# Editing a nanobody against a Paraburkholderia DUF4224 protein

The starting design is a nanobody modelled against a mostly helical surface of a DUF4224 domain-containing protein from Paraburkholderia. All structures and binding effects here are computed, and only experiments could confirm them.

Target sequence: MTYKLLSPEDLLSITGAKRYSLQAKWFEENFRIKVVCRADGSIVLTQEVFEALLAKRLGLAPKATTPSEVERPLLRSERLRRLEER

Starting nanobody: EVQLLESGGGEVQPGGSLRLSCAASGFTSIIDIMSWYRQAPGKQREWVSTILASGITFYAESVKGRFTISRDNAKNTLYLQMSSLRAEDTAVYYCAKRVNVGGVRDLGLISYWGQGTLVTVKP

This is the structural model for those sequences.
Amino acid sequence: MTYKLLSPEDLLSITGAKRYSLQAKWFEENFRIKVVCRADGSIVLTQEVFEALLAKRLGLAPKATTPSEVERPLLRSERLRRLEER
Amino acid sequence: EVQLLESGGGEVQPGGSLRLSCAASGFTSIIDIMSWYRQAPGKQREWVSTILASGITFYAESVKGRFTISRDNAKNTLYLQMSSLRAEDTAVYYCAKRVNVGGVRDLGLISYWGQGTLVTVKP
């Protein structure tokens, strides 16, 4: 890995905004998190953490375990629906 | 605009190996998600593997341990090294790239697809 902290250029590219408060709002809206900021308001976020958030948002990473989520097999209606969706 | 071109498909015997390539051109971003999908005759398109810009990888259970996704950022090229190939791996393999266009709600991801490359594992 070649990235550690997201640069100002990275954050501008990701969020489309130069202002720190708007960048933070973008993360709240898309990931429902409050990002860590320096005293001047600039965001402290590594590429690794950002990509973990992205993977979770896209369903690529395992979710935290709960009985209903872990034991959510394909429902019988979902199997029957395949037969009906012609 | 992003353009994707797959290559490396062909015929192979069971147990054989094949490496697919996907040459990408155009726009890149820090959100740069590249994936392989496949579609066998008569089946729906199936996710195979994903690699993120930093090199973190994810695999479908059916290919885990047999396929390796990688990327060369300098060449803007995605690879899929396939080994221990089986008849059920026969499919058209598609490269997909998702990039963020900035400032758009819901991540602003735009998806691009290649035209596919055929992999045939002989019976």

Numbering runs sequentially along each chain, not by an antibody scheme. In the binder's CDR1 loop, Ile30, Ile31 and Ile33 cover target Asp10, Ile14, Phe50, Leu54 and Leu58. In CDR2, Ser54 hydrogen-bonds to target Glu51, while Thr50, Phe58 and framework Trp47 gather around target Leu60. In CDR3, Asn100 meets target Ile14, Asp106 forms a salt bridge with target Arg57, and Leu107 nestles beside target Trp26.

## Round 1: Gly102 to Arg

Gly102 to Arg is predicted to be harmless but brings no gain, so the parent sequence stands. Glycine skims target residues Ser13 to Gly16, whereas arginine rests on Gly16. The binder shifts, its Ile30 gaining target Gln47 as its Ile33 leaves target Leu58.

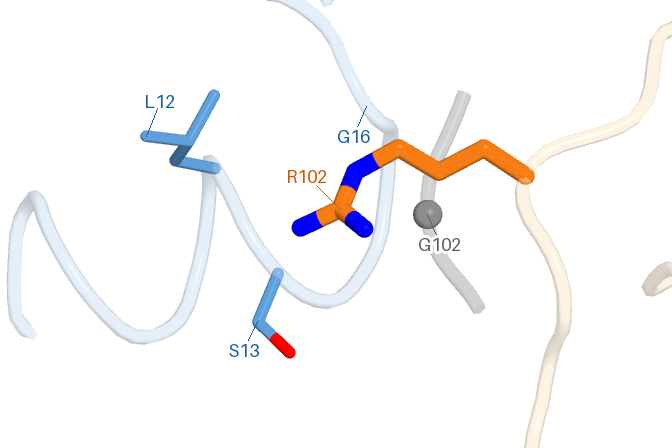
Gly102 to Arg near target Leu12, Ser13 and Gly16, with the old binder overlaid on the new pose (old side chain gray, new orange, target blue). Dashes in these pictures mark polar contacts in a single prediction; the description keeps to bonds found in a majority of the models.

## Round 2: Ser29 to Phe and Arg105 to Lys

Together, these edits rank lower and are dropped. Beforehand, Ser29 only grazes target Ser13, and Arg105 grazes target Glu29 and Asn30. The variant cannot be placed reliably, so contacts offer no explanation.

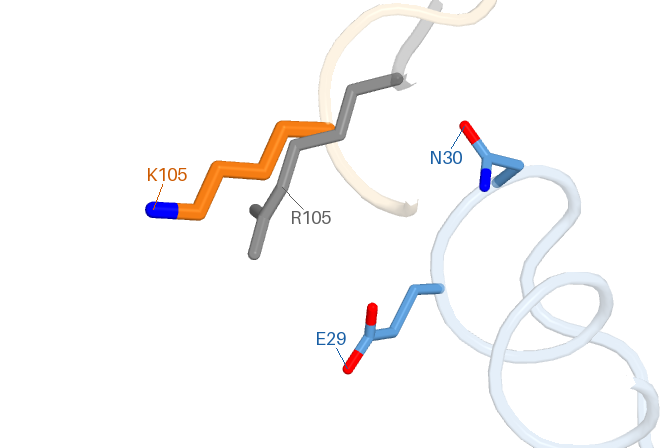
Arg105 to Lys beside target Glu29 and Asn30.

## Round 3: Phe58 to Tyr and Arg105 to Lys

This pair ranks level with the parent sequence and is not kept. Tyrosine covers target Ala55 and Leu60 as phenylalanine does, and lysine stays peripheral, near target Asn30. Its tolerance here casts suspicion on Phe29 in round 2.

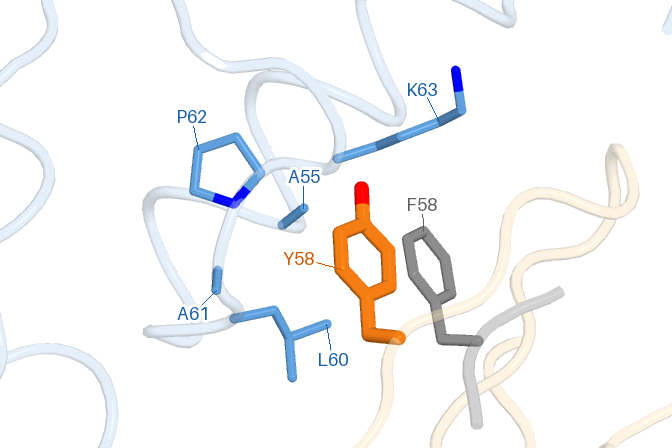
Phe58 to Tyr with target Ala55 and Leu60 through Lys63.

## Round 4: Asn100 to Gln and Gly108 to Glu

These edits are predicted to strengthen binding, and both enter the parent sequence. Glutamine, one carbon longer, preserves asparagine's packing on target Ile14 and its hydrogen bond to that residue's backbone. Position 108 has no stable partner before or after. The binder shifts, bringing its Ile30 onto target Gln47 and its Arg105 near the like-charged target Lys25. The gain has no obvious source, and neither edit can be credited alone.

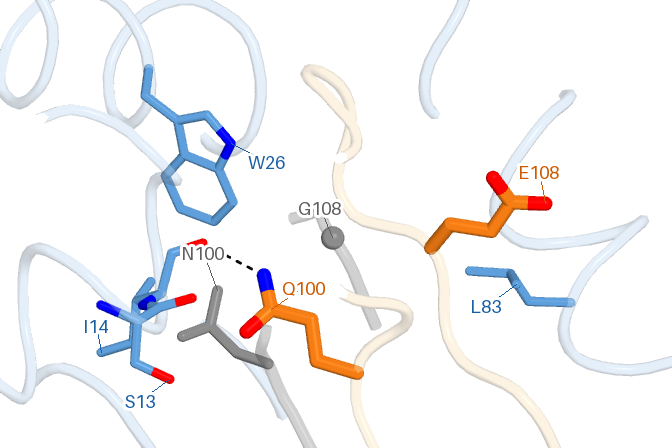
Asn100 to Gln and Gly108 to Glu with target Ser13, Ile14, Trp26 and Leu83.

## Round 5: Leu107 to Val

Leu107 to Val is predicted to be very harmful and is discarded. Leucine lies against target Trp26, Asn30, Phe31 and Arg57, with its backbone hydrogen-bonded to Asn30. Valine keeps only the packing on Trp26 and Asn30, probably being too short to fill the site. Binder Arg105 also loses a salt bridge to target Glu29.

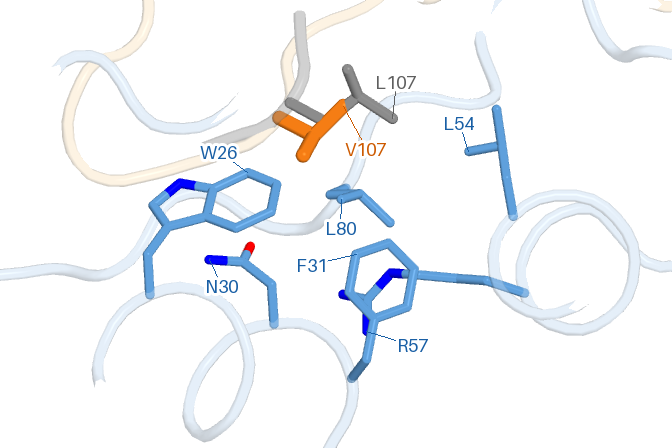
Leu107 to Val among target Trp26, Asn30, Phe31 and Arg57.

## Round 6: Leu107 to Tyr

Tyrosine here makes a poorer predicted binder, so leucine stays. The ring retains target Trp26 and Arg57 and reaches Leu54, but gives up Phe31 and Asn30, including the hydrogen bond. With smaller and larger residues both faring worse, shape seems to matter.

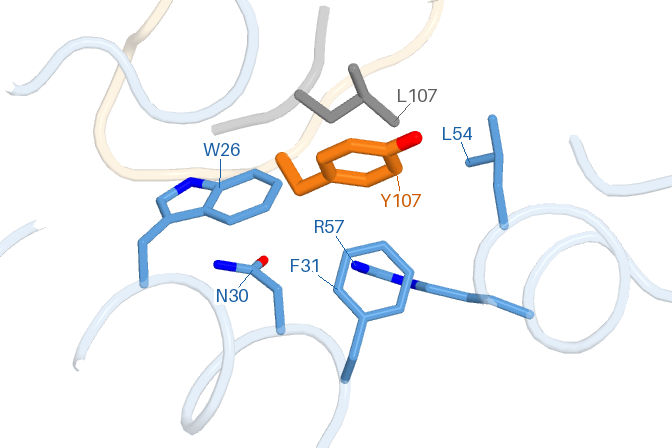
Leu107 to Tyr among target Trp26, Asn30, Phe31, Leu54 and Arg57.

## Round 7: Gln100 to Ile and Ser111 to Trp

This combination is expected to hurt and is set aside. Isoleucine cannot make glutamine's hydrogen bond to the target Ile14 backbone, and settles on target Phe50 and Leu54, while binder Ile31 loses Leu54. Serine's faint contact with target Leu83 gives way to a tryptophan with no lasting partner. Either edit could be responsible.

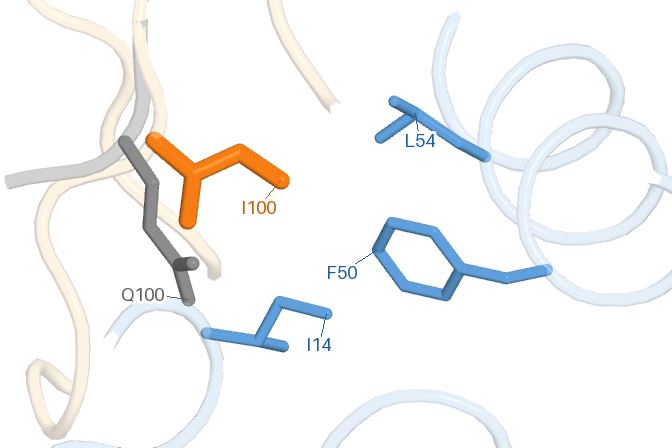
Gln100 to Ile with target Ile14, Phe50 and Leu54, the old binder overlaid on the new pose.

## Round 8: Ser54 to Asp

Ser54 to Asp is predicted to weaken binding sharply, and serine is retained. Serine hydrogen-bonds to target Glu51 through both backbone and hydroxyl. The variant has no dependable placement, plausibly because aspartate replaces a donor with a negative charge facing another carboxylate.

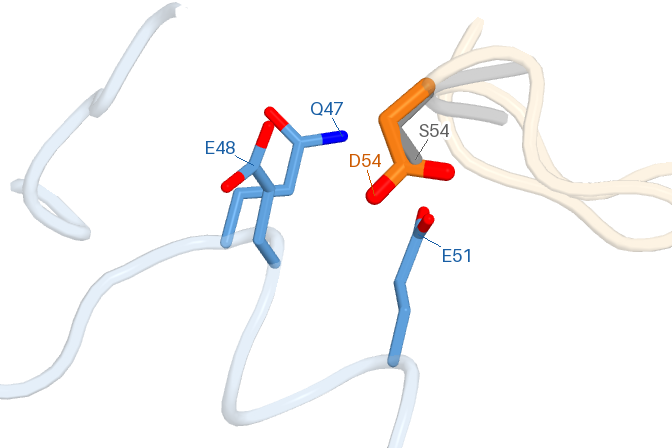
Ser54 to Asp, overlaid on the earlier pose, near target Gln47, Glu48 and Glu51.

## Round 9: Asp106 to Ser

Asp106 to Ser is predicted to be harmless, though it is not adopted. In this parent sequence, aspartate no longer has its initial salt bridge and merely brushes target Trp26 and Asn30. Serine does likewise, suggesting the charge is dispensable.

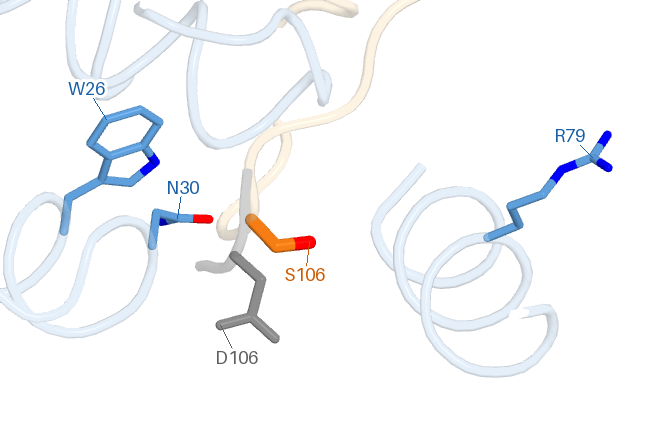
Asp106 to Ser near target Trp26, Asn30 and Arg79.

## Round 10: Leu109 to Met

Leu109 to Met ranks lower and is left behind. Leucine's light touch on target Leu58 disappears, and the binder shifts, separating its Arg105 from target Glu29. Leucine may help position CDR3, since its direct contact explains little.

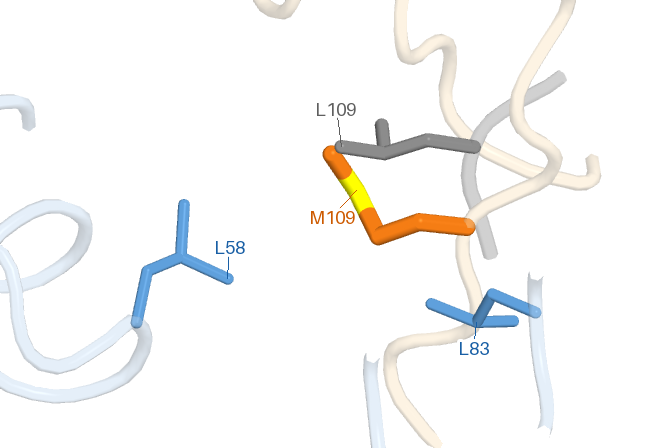
Leu109 to Met with target Leu58 and Leu83.

## Round 11: Ser54 to His and Leu107 to Ser

These edits give a far poorer predicted binder and are rejected. No trustworthy pose emerges. Histidine removes the hydroxyl that bonds to target Glu51, and serine removes the hydrophobic bulk against target Trp26 and Phe31. Both losses could matter, but their shares are unknown.

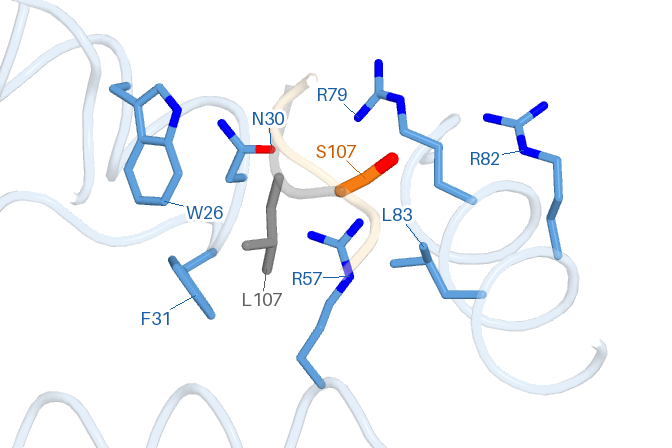
Leu107 to Ser, overlaid on the earlier pose, near target Trp26, Asn30, Phe31 and Arg57.

## Round 12: Ile31 to Val and Arg98 to His

The pair is predicted to be harmful, leaving the parent sequence unchanged. Valine keeps isoleucine's partners, target Phe50 and Leu54, and histidine leans on target Leu58, which arginine hardly reaches. The shifted binder also picks up target Gln47 and Glu48, so the contacts do not account for the decline.

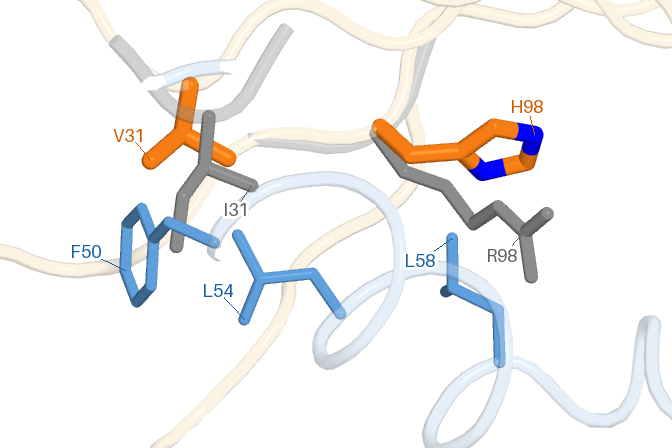
Ile31 to Val and Arg98 to His with target Phe50, Leu54 and Leu58, the old binder overlaid on the new pose.

## Round 13: Gln100 to Asn and Leu109 to Asn

This variant ranks far lower and is dropped. Gln100 bonds to target Ile14 and Leu109 grazes target Leu58, but their replacements cannot be located with confidence. Because the starting design accommodates Asn100, a polar residue at 109 is the likelier cause, although it is not tested alone.

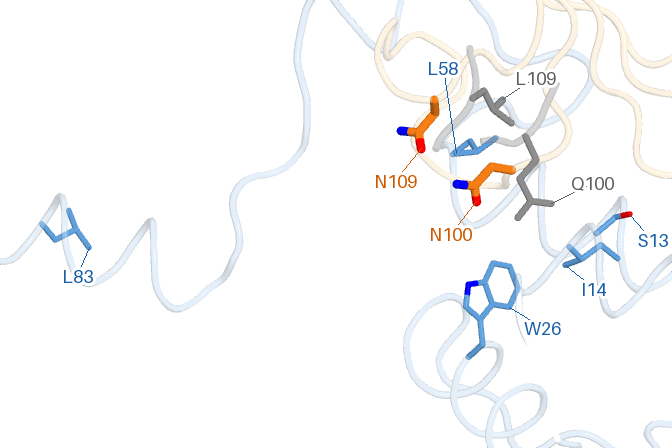
Gln100 to Asn and Leu109 to Asn with target Ile14, Trp26, Leu58 and Leu83.

## Round 14: Leu52 to Phe

Leu52 to Phe is expected to help and joins the parent sequence. Leucine contacts only target Glu51, while phenylalanine also spans Leu54, Ala55 and Leu60. Covering this hydrophobic patch with a broad ring apparently outweighs what the accompanying shift costs: binder Ile30 leaves target Gln47, and binder Arg105 loses its bridge to target Glu29.

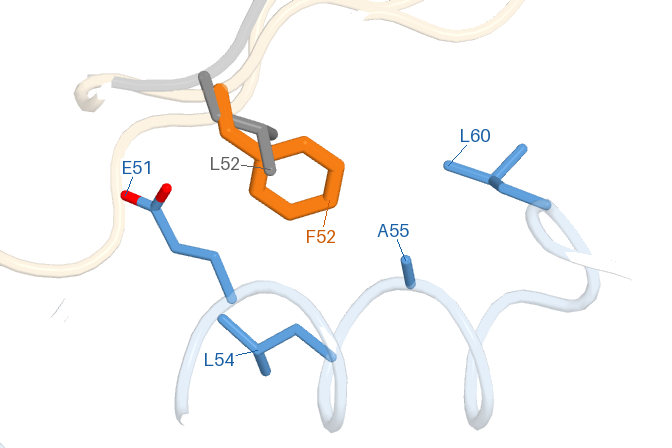
Leu52 to Phe with target Glu51, Leu54, Ala55 and Leu60.

## Round 15: Gly102 to His and Val104 to Ser

Jointly, these edits are predicted to be helpful, and both are carried forward. Histidine lightly meets target Ser13, where glycine has no steady contact. Valine only skims target Trp26, but serine's backbone hydrogen-bonds to it. Between them, binder Gly103 gains a backbone-to-backbone bond with target Ser13. The pair may work by reseating the loop.

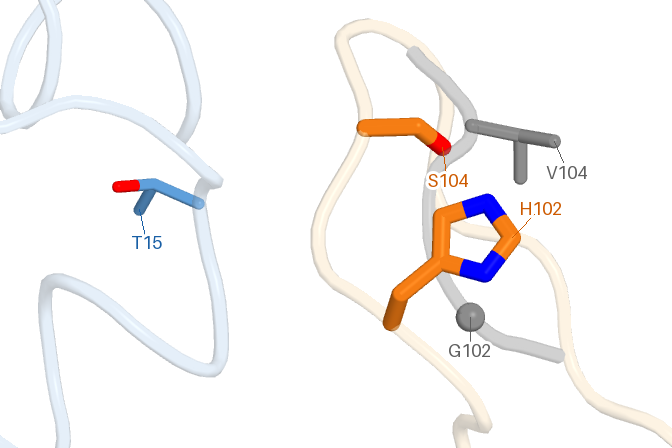
Gly102 to His and Val104 to Ser near target Thr15.

## Round 16: Ser104 to Asn

Ser104 to Asn ranks about the same, so serine remains. The hydrogen bond to target Trp26 survives, as suits a bond made by the binder's backbone.

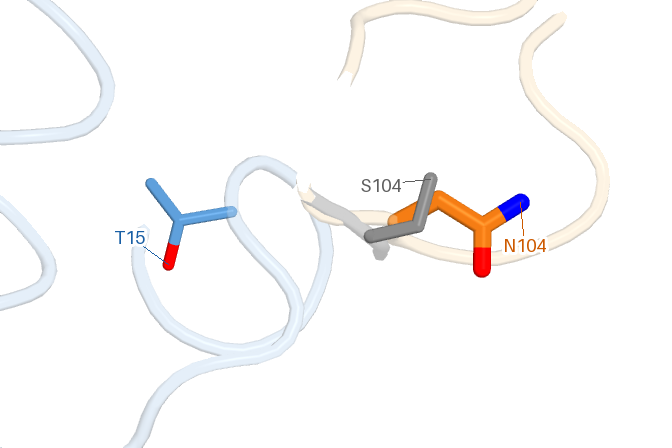
Ser104 to Asn near target Thr15.

## Round 17: Ile31 to Phe and Ser104 to Tyr

These edits are expected to hurt badly and are not kept. Phenylalanine adds target Leu6, Asp10 and Ile14 to isoleucine's partners, Phe50 and Leu54. Tyr104 loses the bond to target Trp26, and binder Gly103 loses its bond to target Ser13. This round alone cannot divide the blame.

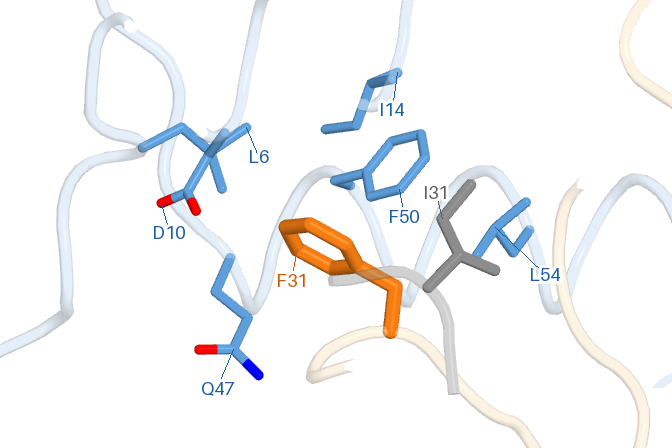
Ile31 to Phe among target Leu6, Asp10, Ile14, Gln47, Phe50 and Leu54.

## Round 18: Ile31 to Phe

On its own, Ile31 to Phe is predicted to weaken binding greatly, and isoleucine stays. The ring again spreads onto target Leu6, Asp10 and Ile14, while binder Ile30 loses the latter two, suggesting that it crowds out its neighbour. This edit suffices for a drop like that in round 17, though Tyr104 is not thereby cleared.

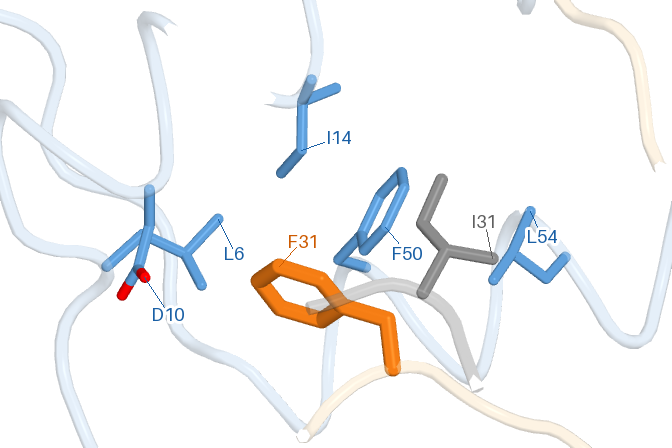
Ile31 to Phe among target Leu6, Asp10, Ile14, Phe50 and Leu54.

## The resulting design

The best design ranks far higher than the start and has a confidently predicted interface. It carries Leu52 to Phe, Asn100 to Gln, Gly102 to His, Val104 to Ser and Gly108 to Glu.

Final nanobody: EVQLLESGGGEVQPGGSLRLSCAASGFTSIIDIMSWYRQAPGKQREWVSTIFASGITFYAESVKGRFTISRDNAKNTLYLQMSSLRAEDTAVYYCAKRVQVHGSRDLELISYWGQGTLVTVKP

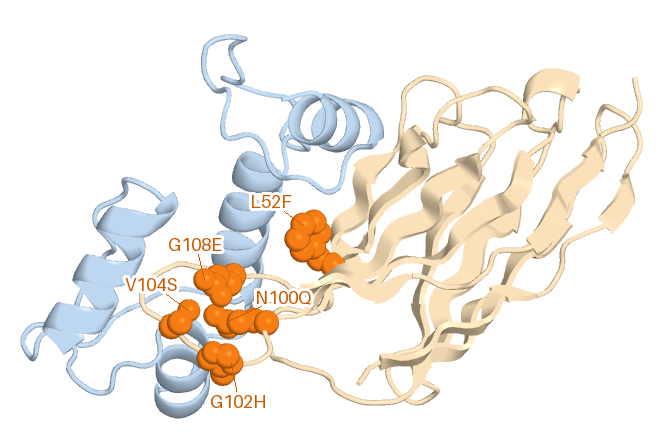
The whole final complex, with the target pale blue, the binder pale orange and side chains that differ from the start as orange spheres.

## What this target wants from a binder

The predictions favor hydrophobic side chains matched to each site. Binder position 52 suits an aromatic ring over target Leu54, Ala55 and Leu60, with phenylalanine or tyrosine nearby at binder position 58. Isoleucine suits position 31, against target Phe50 and Leu54, and leucine suits 107, against target Trp26 and Arg57.

The favored polar anchors are serine at 54, donating to target Glu51, and an amide at 100, reaching the target Ile14 backbone. Serine or asparagine at 104 is compatible with the CDR3 backbone bonding to target Trp26. Binder positions 102, 105 and 106 appear more forgiving.

The predictions argue against a negative charge facing target Glu51, a bulky ring at binder position 31, and replacing the binder's leucines at 107 or 109. Extra contact seems useful only when the neighbouring anchors stay seated.